Biochemist: The target is 4a-hydroxytetrahydrobiopterin dehydratase from Gammaproteobacteria, and the binder is a nanobody, numbered sequentially along its chain.

Target: MTTHWTEVGNPPRMEARFDFDSYDELSQFLDRAAALSEERDVHADMSFDRQSVRMKLHAPSREEGFTEGQQGLAAALERLASGETA

Starting binder: QVQLQESGGGLVQAGDSLRLSCAASGRTSSIKTMGWFRQAPGKEREFVAGIQWKSGSTHYADFVKGRFTISRDNVKNTVYLQMNSLKPEDTAVYYCAADSRWLIHRPDGPDIYWGQGTQVTVSS

Structure prediction before any mutation:
């Protein structure tokens, strides 16, 4: 289980919150997250303030669950937030 | 090469709603995201909401807290900002923005197109 992503709801969605020490760090995360999303053609709903980003991925249906693409994006964002892609 | 025209601003009372519109024209095929920023007197321009053109995915500043909704009409090349439960703190000039990158979140990008702005004033 990743430290930032939790599964909630029915139909299910994954939700995460990523915290940053500065707006510059948050902005860099958003830019890199956007690039990952475009590369994978998988997009999350996002909201953010000056220090935190909140993201949601909605499963297409209860029966189908999260796609491989959605699971892959969630894992990549987790690694990005922990600094592993630098 | 992209022109953005905002409309829908005005003077309202706290608790009221407004819907802002922004029509895009010109060479719009390169636009990947559109959104709204705002600037109150004496403050920096700040992100409000954005929408990805292809997927329809939305992103919001946290202060919105579900009060504002961004949407798009792909036939009219227009984005909307539905602003509900307005507070005096929402008083600002609201600017439409368009960008060839996937996400708009900072006002200082070199490829951002801006509208002229529309004033929203919320009295208590």
């Amino acid at each position: 289980m990743t430290t930032h992503w939790t599964e909630v709801g029915n139909p299910p969605r994954m939700e995460a919150r990523f915290d940053f020490d500065s707006y510059d760090e948050l902005s860099q995360f958003l830019d890199r997250a956007a690039a990952l999303s475009e590369e994978r053609d998988v997009h999350a709903d996002m909201s953010f303030d000056r220090q935190s980003v909140r993201m949601k991925l909605h499963a297409p249906s209860r029966e189908e669950g999260f796609t491989e693409g959605q699971q892959g994006l969630a894992a990549a964002l987790e690694r990005l937030a922990s600094g592993e892609t630098a | 090469q992209v022109q953005l025209q905002e409309s829908g601003g005005g003077l309202v009372q706290a608790g009221d709603s407004l819907r802002l519109s922004c029509a895009a024209s010109g060479r719009t095929s390169s636009i990947k995201t559109m959104g709204w920023f705002r600037q109150a007197p004496g403050k920096e321009r700040e992100f409000v909401a954005g929408i990805q053109w292809k997927s329809g995915s939305t992103h919001y500043a946290d202060f919105v807290k579900g009060r504002f909704t961004i949407s798009r009409d792909n036939v009219k090349n227009t984005v909307y900002l539905q602003m509900n439960s307005l507070k005096p703190e929402d008083t600002a000039v609201y600017y439409c923005a368009a960008d060839s990158r996937w996400l708009i979140h900072r006002p200082d990008g070199p490829d951002i197109y801006w509208g002229q702005g529309t004033q929203v004033t919320v009295s208590s």

Where is the site?

Structural biologist: It spans a helix, from Tyr23 to Glu38, and a neighboring loop and strand, from His43 to Asp49. All structures and binding effects here are computed and await experimental confirmation. Swapped residues are the binder's, their partners the target's, and the template is the best design so far.

Biochemist: Thr58 in CDR2 grazes Ala44, Asp45 and Met46. Arg106 in CDR3 salt-bridges Asp24 and hydrogen-bonds Ser27. Would isoleucine in place of Thr58 and serine in place of Arg106 compromise the hold?

Structural biologist: Yes, the predicted hold weakens. No reliable pose emerges, though losing the salt bridge may contribute.

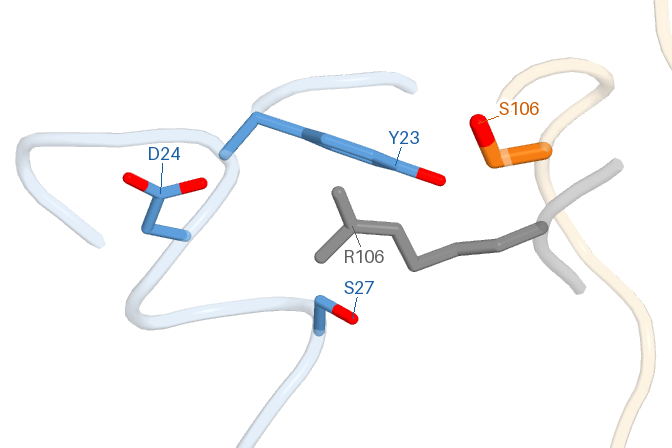
Serine in place of Arg106 near Asp24 and Ser27, with the old side chain gray, the new orange and target residues blue. Each close-up shows one of several predicted models, with close polar atoms joined by dashes; a bond that most other predictions lack is treated as absent in the text.

Biochemist: Lys32 in CDR1 has no steady partner. Does tyrosine in place of Lys32, with phenylalanine in place of the lightly touching Thr58, disrupt association?

Structural biologist: Yes, association is predicted to suffer. The pose is uncertain, so contacts can't explain why.

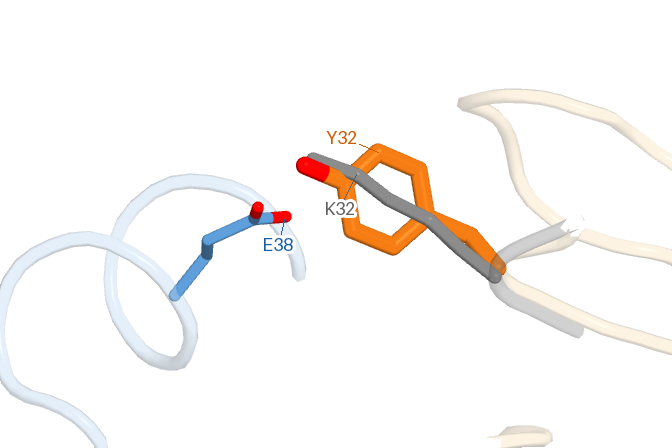
Tyrosine in place of Lys32 near Glu38, overlaid on the template's pose.

Biochemist: Leu103 in CDR3 rests against Leu30, Ala34 and Met46. I only have budget for improvements. Does arginine in place of Leu103, with aspartate in place of Thr58, qualify?

Structural biologist: It doesn't; computed binding goes down, without a dependable pose. A charge probably suits that greasy patch poorly.

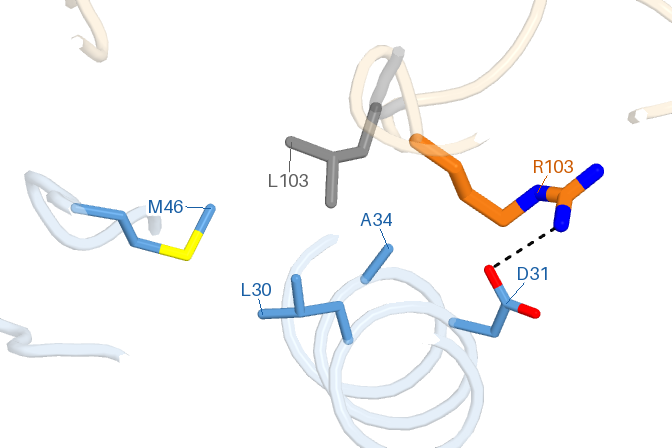
Arginine in place of Leu103 near Leu30, Ala34 and Met46.

Biochemist: In CDR3, Trp102 touches Ala34. His105 hydrogen-bonds Tyr23, Ser27 and Asp31 and lies against Leu30 and Phe48. With valine in place of Trp102 and tyrosine in place of His105, does the variant hold as well?

Structural biologist: Yes, and better, by prediction, so it becomes the template. Val102 touches Ala34 and Glu38. Tyr105 bonds to Asp31 and the Ser27 backbone, and its larger ring may cover Leu30 and Phe48 better. The binder's Gln52 and Thr58 gain hydrogen bonds, while Arg106 leaves Asp24. Neither swap can take sole credit.

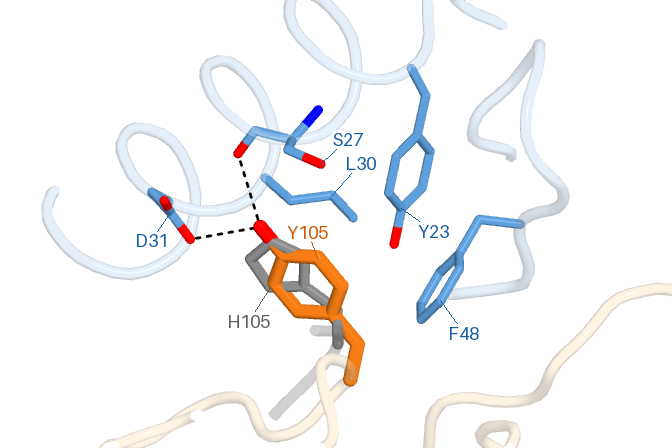
Tyrosine in place of His105 near Ser27, Leu30, Asp31 and Phe48.

Biochemist: Ser55 in CDR2 leans on His43, and Tyr105 spans helix and strand. Glycine in place of both Ser55 and Tyr105: keep or toss?

Structural biologist: Toss; modelled binding worsens sharply, with no trustworthy pose. Glycine leaves nothing to pack with and may loosen both loops.

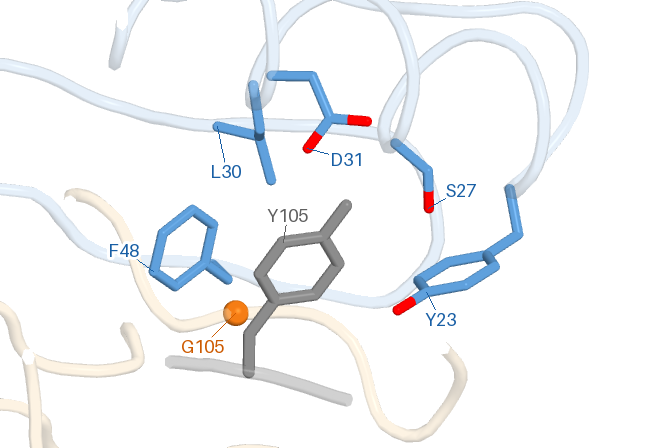
Glycine in place of Tyr105 near Ser27, Leu30, Asp31 and Phe48.

Biochemist: Leu103 and Tyr105 share Leu30. Should methionine in place of Leu103 and leucine in place of Tyr105 go into affinity maturation?

Structural biologist: No; they are predicted to undermine binding badly. The pose is unresolved, but greasiness alone seems insufficient: leucine lacks tyrosine's ring and hydroxyl.

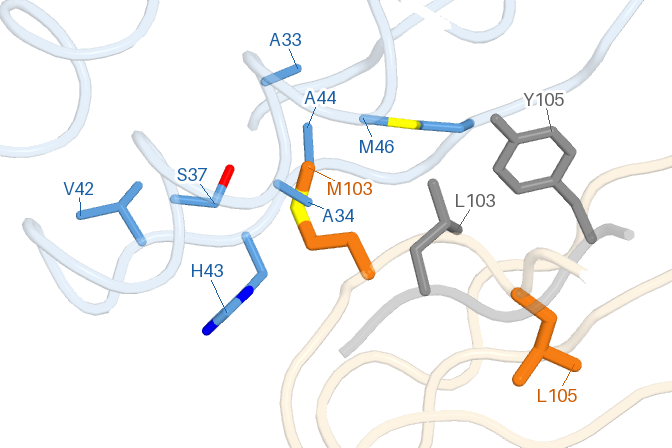
Methionine in place of Leu103 and leucine in place of Tyr105, with Ala34, His43 and Met46.

Biochemist: Gln52 in CDR2 touches and hydrogen-bonds His43. Thr58 makes backbone bonds to Asp45 and Met46. Would histidine in place of Gln52 and lysine in place of Thr58 compromise the hold?

Structural biologist: Unlikely; the predicted hold tightens greatly, making this the template. His52 packs against His43 without the hydrogen bond, and the binder's Val102 now reaches His43 too. Lys58 keeps both backbone bonds. Ring packing may help, as may positive charge near Asp45, although no salt bridge appears there.

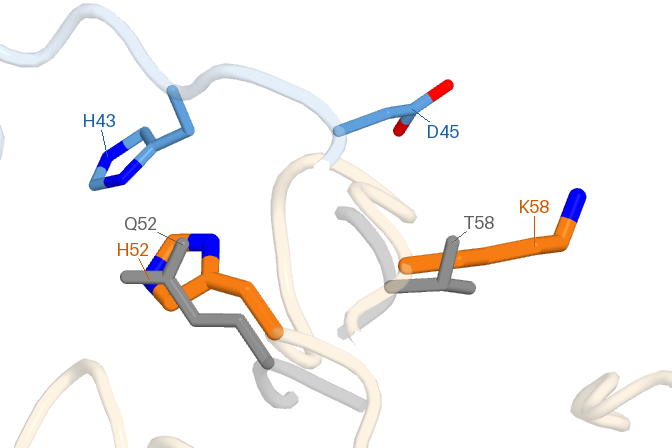
Histidine in place of Gln52 and lysine in place of Thr58, near His43 and Asp45.

Biochemist: Given those contacts, does asparagine in place of His52, with alanine in place of Lys58, disrupt association?

Structural biologist: Yes, severely, in the prediction. Asn52 only brushes His43, while Ala58 retains the backbone bonds. The lost ring or charge probably matters, and a new salt bridge from binder Lys54 to target Asp41 doesn't compensate.

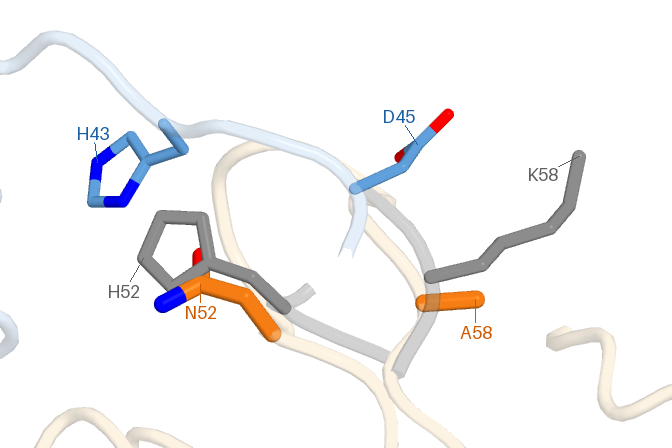
Asparagine in place of His52 and alanine in place of Lys58, near His43 and Asp45.

Biochemist: Ser57 in CDR2 hydrogen-bonds the His43 backbone, and Tyr105 bonds to Asp31. Does threonine in place of Ser57, with lysine in place of Tyr105, earn my budget?

Structural biologist: It doesn't; computed binding drops steeply. Lys105 salt-bridges Asp31 and still touches Leu30 and Phase48's ring, but Thr57 loses the backbone bond. The binder's Leu103 leaves Ala34 and Met46, and Val102 leaves His43. Those losses seem to outweigh the charge pairing.

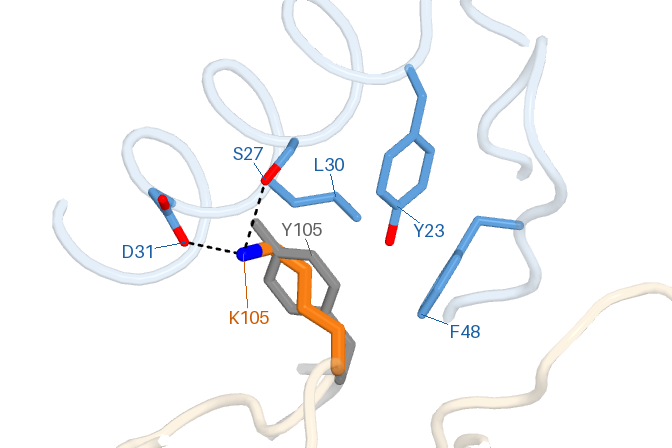
Lysine in place of Tyr105 near Ser27, Leu30, Asp31 and Phe48.

Biochemist: The template's Arg106 salt-bridges Asp31, which Tyr105 also binds. With alanine in place of Tyr105 and histidine in place of Arg106, does the variant hold as well?

Structural biologist: No, it is expected to hold far less well. Ala105 touches only Phe48, His106 touches Ser27, and the binder's Leu103 leaves Ala34. Losing both links to Asp31, plus the ring, probably loosens CDR3.

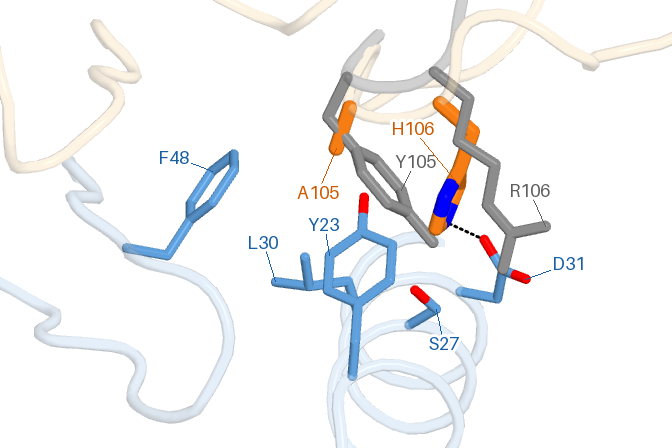
Alanine in place of Tyr105 and histidine in place of Arg106, near Ser27, Asp31 and Phe48.

Biochemist: Lys58 bonds along the strand, and Leu103 covers Leu30, Ala34 and Met46. Phenylalanine in place of Lys58 and isoleucine in place of Leu103: keep or toss?

Structural biologist: Toss; predicted binding worsens. Phe58 keeps the backbone bonds but sets an uncharged ring against Asp45. Ile103 retains Ala34 and Met46 yet misses Leu30, perhaps because it branches earlier.

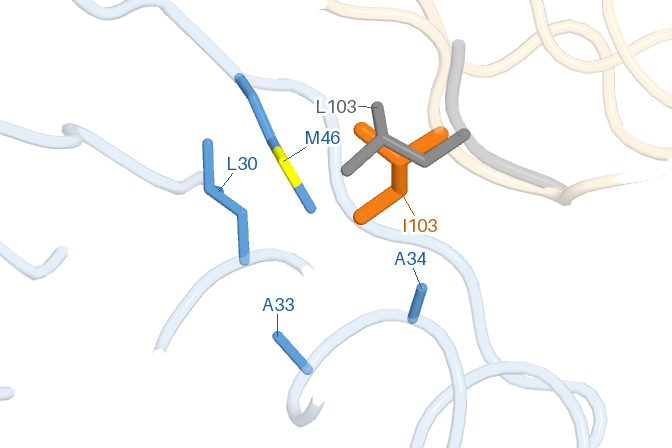
Isoleucine in place of Leu103 near Leu30, Ala34 and Met46.

Biochemist: His52 and Val102 both touch His43, and Val102 also meets Ala34 and Glu38. Should threonine in place of His52 and arginine in place of Val102 go into maturation?

Structural biologist: No; modelled binding falls heavily. Thr52 only skims Glu38, and Arg102 skims Asp31. The binder also loses Lys32's salt bridge to Glu38 and hydrogen bonds from Ser57 and Lys58, suggesting that it shifts once the packing around His43 goes.

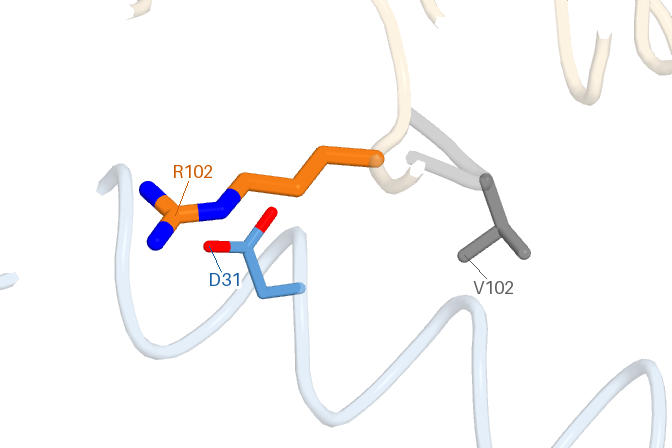
Arginine in place of Val102 near Asp31, with the template overlaid on the variant's pose.

Biochemist: His59 in CDR2 rests on Met46, and His52 on His43. Would threonine in place of His52 and isoleucine in place of His59 compromise the hold?

Structural biologist: Yes, the predicted loss is large. Without a credible pose, I can only suspect the missing rings.

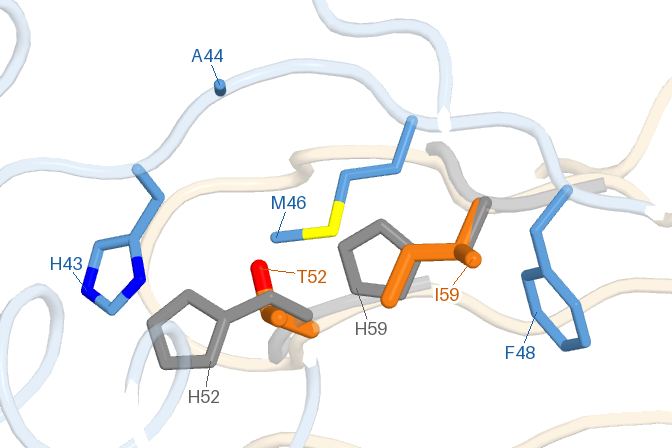
Threonine in place of His52 and isoleucine in place of His59, near His43 and Met46.

Biochemist: His52 meets His43, and Tyr105 meets Leu30 and Phe48. Does tyrosine in place of His52, with tryptophan in place of Tyr105, disrupt association?

Structural biologist: Yes, strongly, as computed. No pose is convincing; one or both larger rings may not fit.

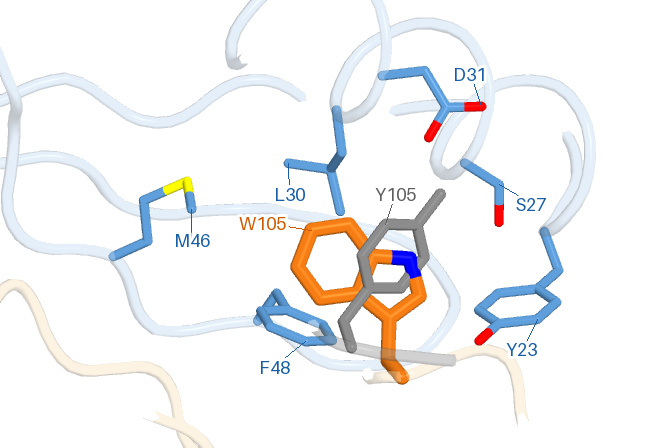
Tryptophan in place of Tyr105 near Leu30, Asp31 and Phe48.

Biochemist: Val102 and Leu103 both sit against Ala34. Does leucine in place of Val102, with alanine in place of Leu103, merit the budget?

Structural biologist: It doesn't; expected binding falls a long way. Leu102 keeps Ala34 and Glu38 but not His43. Ala103 has no steady contact, probably leaving the hydrophobic patch unfilled.

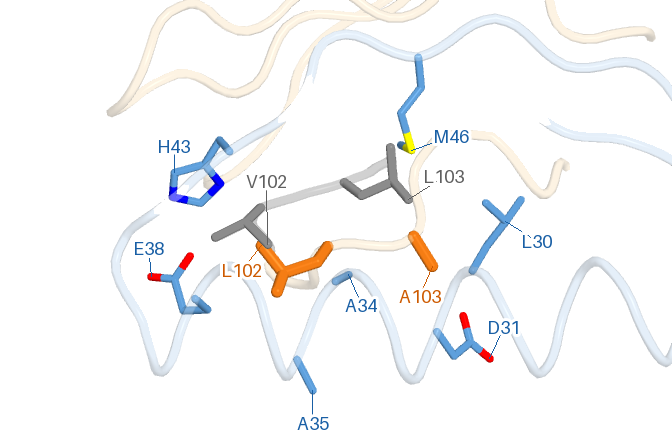
Leucine in place of Val102 and alanine in place of Leu103, near Leu30, Ala34, Glu38 and Met46.

Biochemist: With threonine in place of His52, beside His43, and arginine in place of Tyr105, beside Asp31, does the variant hold as well?

Structural biologist: No, it is predicted to hold much less well. The pose is too doubtful to explain this, though both rings are gone.

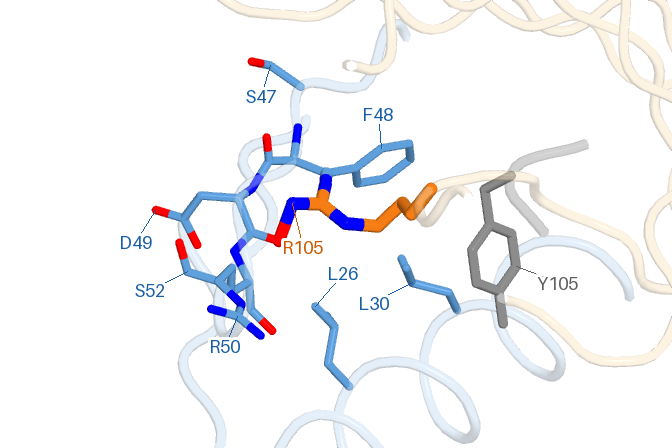
Arginine in place of Tyr105, with Leu30, Phe48 and Asp49.

Biochemist: Which design comes out best?

Structural biologist: The one carrying His52, Lys58, Val102 and Tyr105. Its predicted binding is far better than the start's, with a moderately confident interface.

Final binder: QVQLQESGGGLVQAGDSLRLSCAASGRTSSIKTMGWFRQAPGKEREFVAGIHWKSGSKHYADFVKGRFTISRDNVKNTVYLQMNSLKPEDTAVYYCAADSRVLIYRPDGPDIYWGQGTQVTVSS

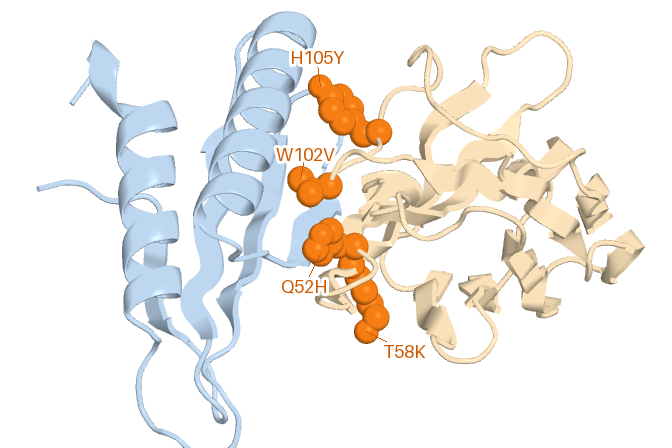
The final complex, target pale blue and binder pale orange, with changed side chains as orange spheres.

Biochemist: What does this target want?

Structural biologist: The predictions favor binder Leu103 on the target's Leu30, Ala34 and Met46, and Tyr105 combining hydrogen bonds with ring packing on Leu30 and Phe48. Around the target's His43, they favor His52, compact Val102 and the serines at 55 and 57. Binder residues Lys58, Tyr60 and Asp62 pair with the strand through their backbones, while Lys32, Arg106 and Asp62 form salt bridges to the target's Glu38, Asp31 and Arg54, respectively.

They disfavor shrinking or charging positions 103 and 105, enlarging position 102, and replacing His52 with smaller side chains. Bigger rings at 52 and 105 together also fare poorly. Every variant pairs two swaps, so each single-position preference remains an inference.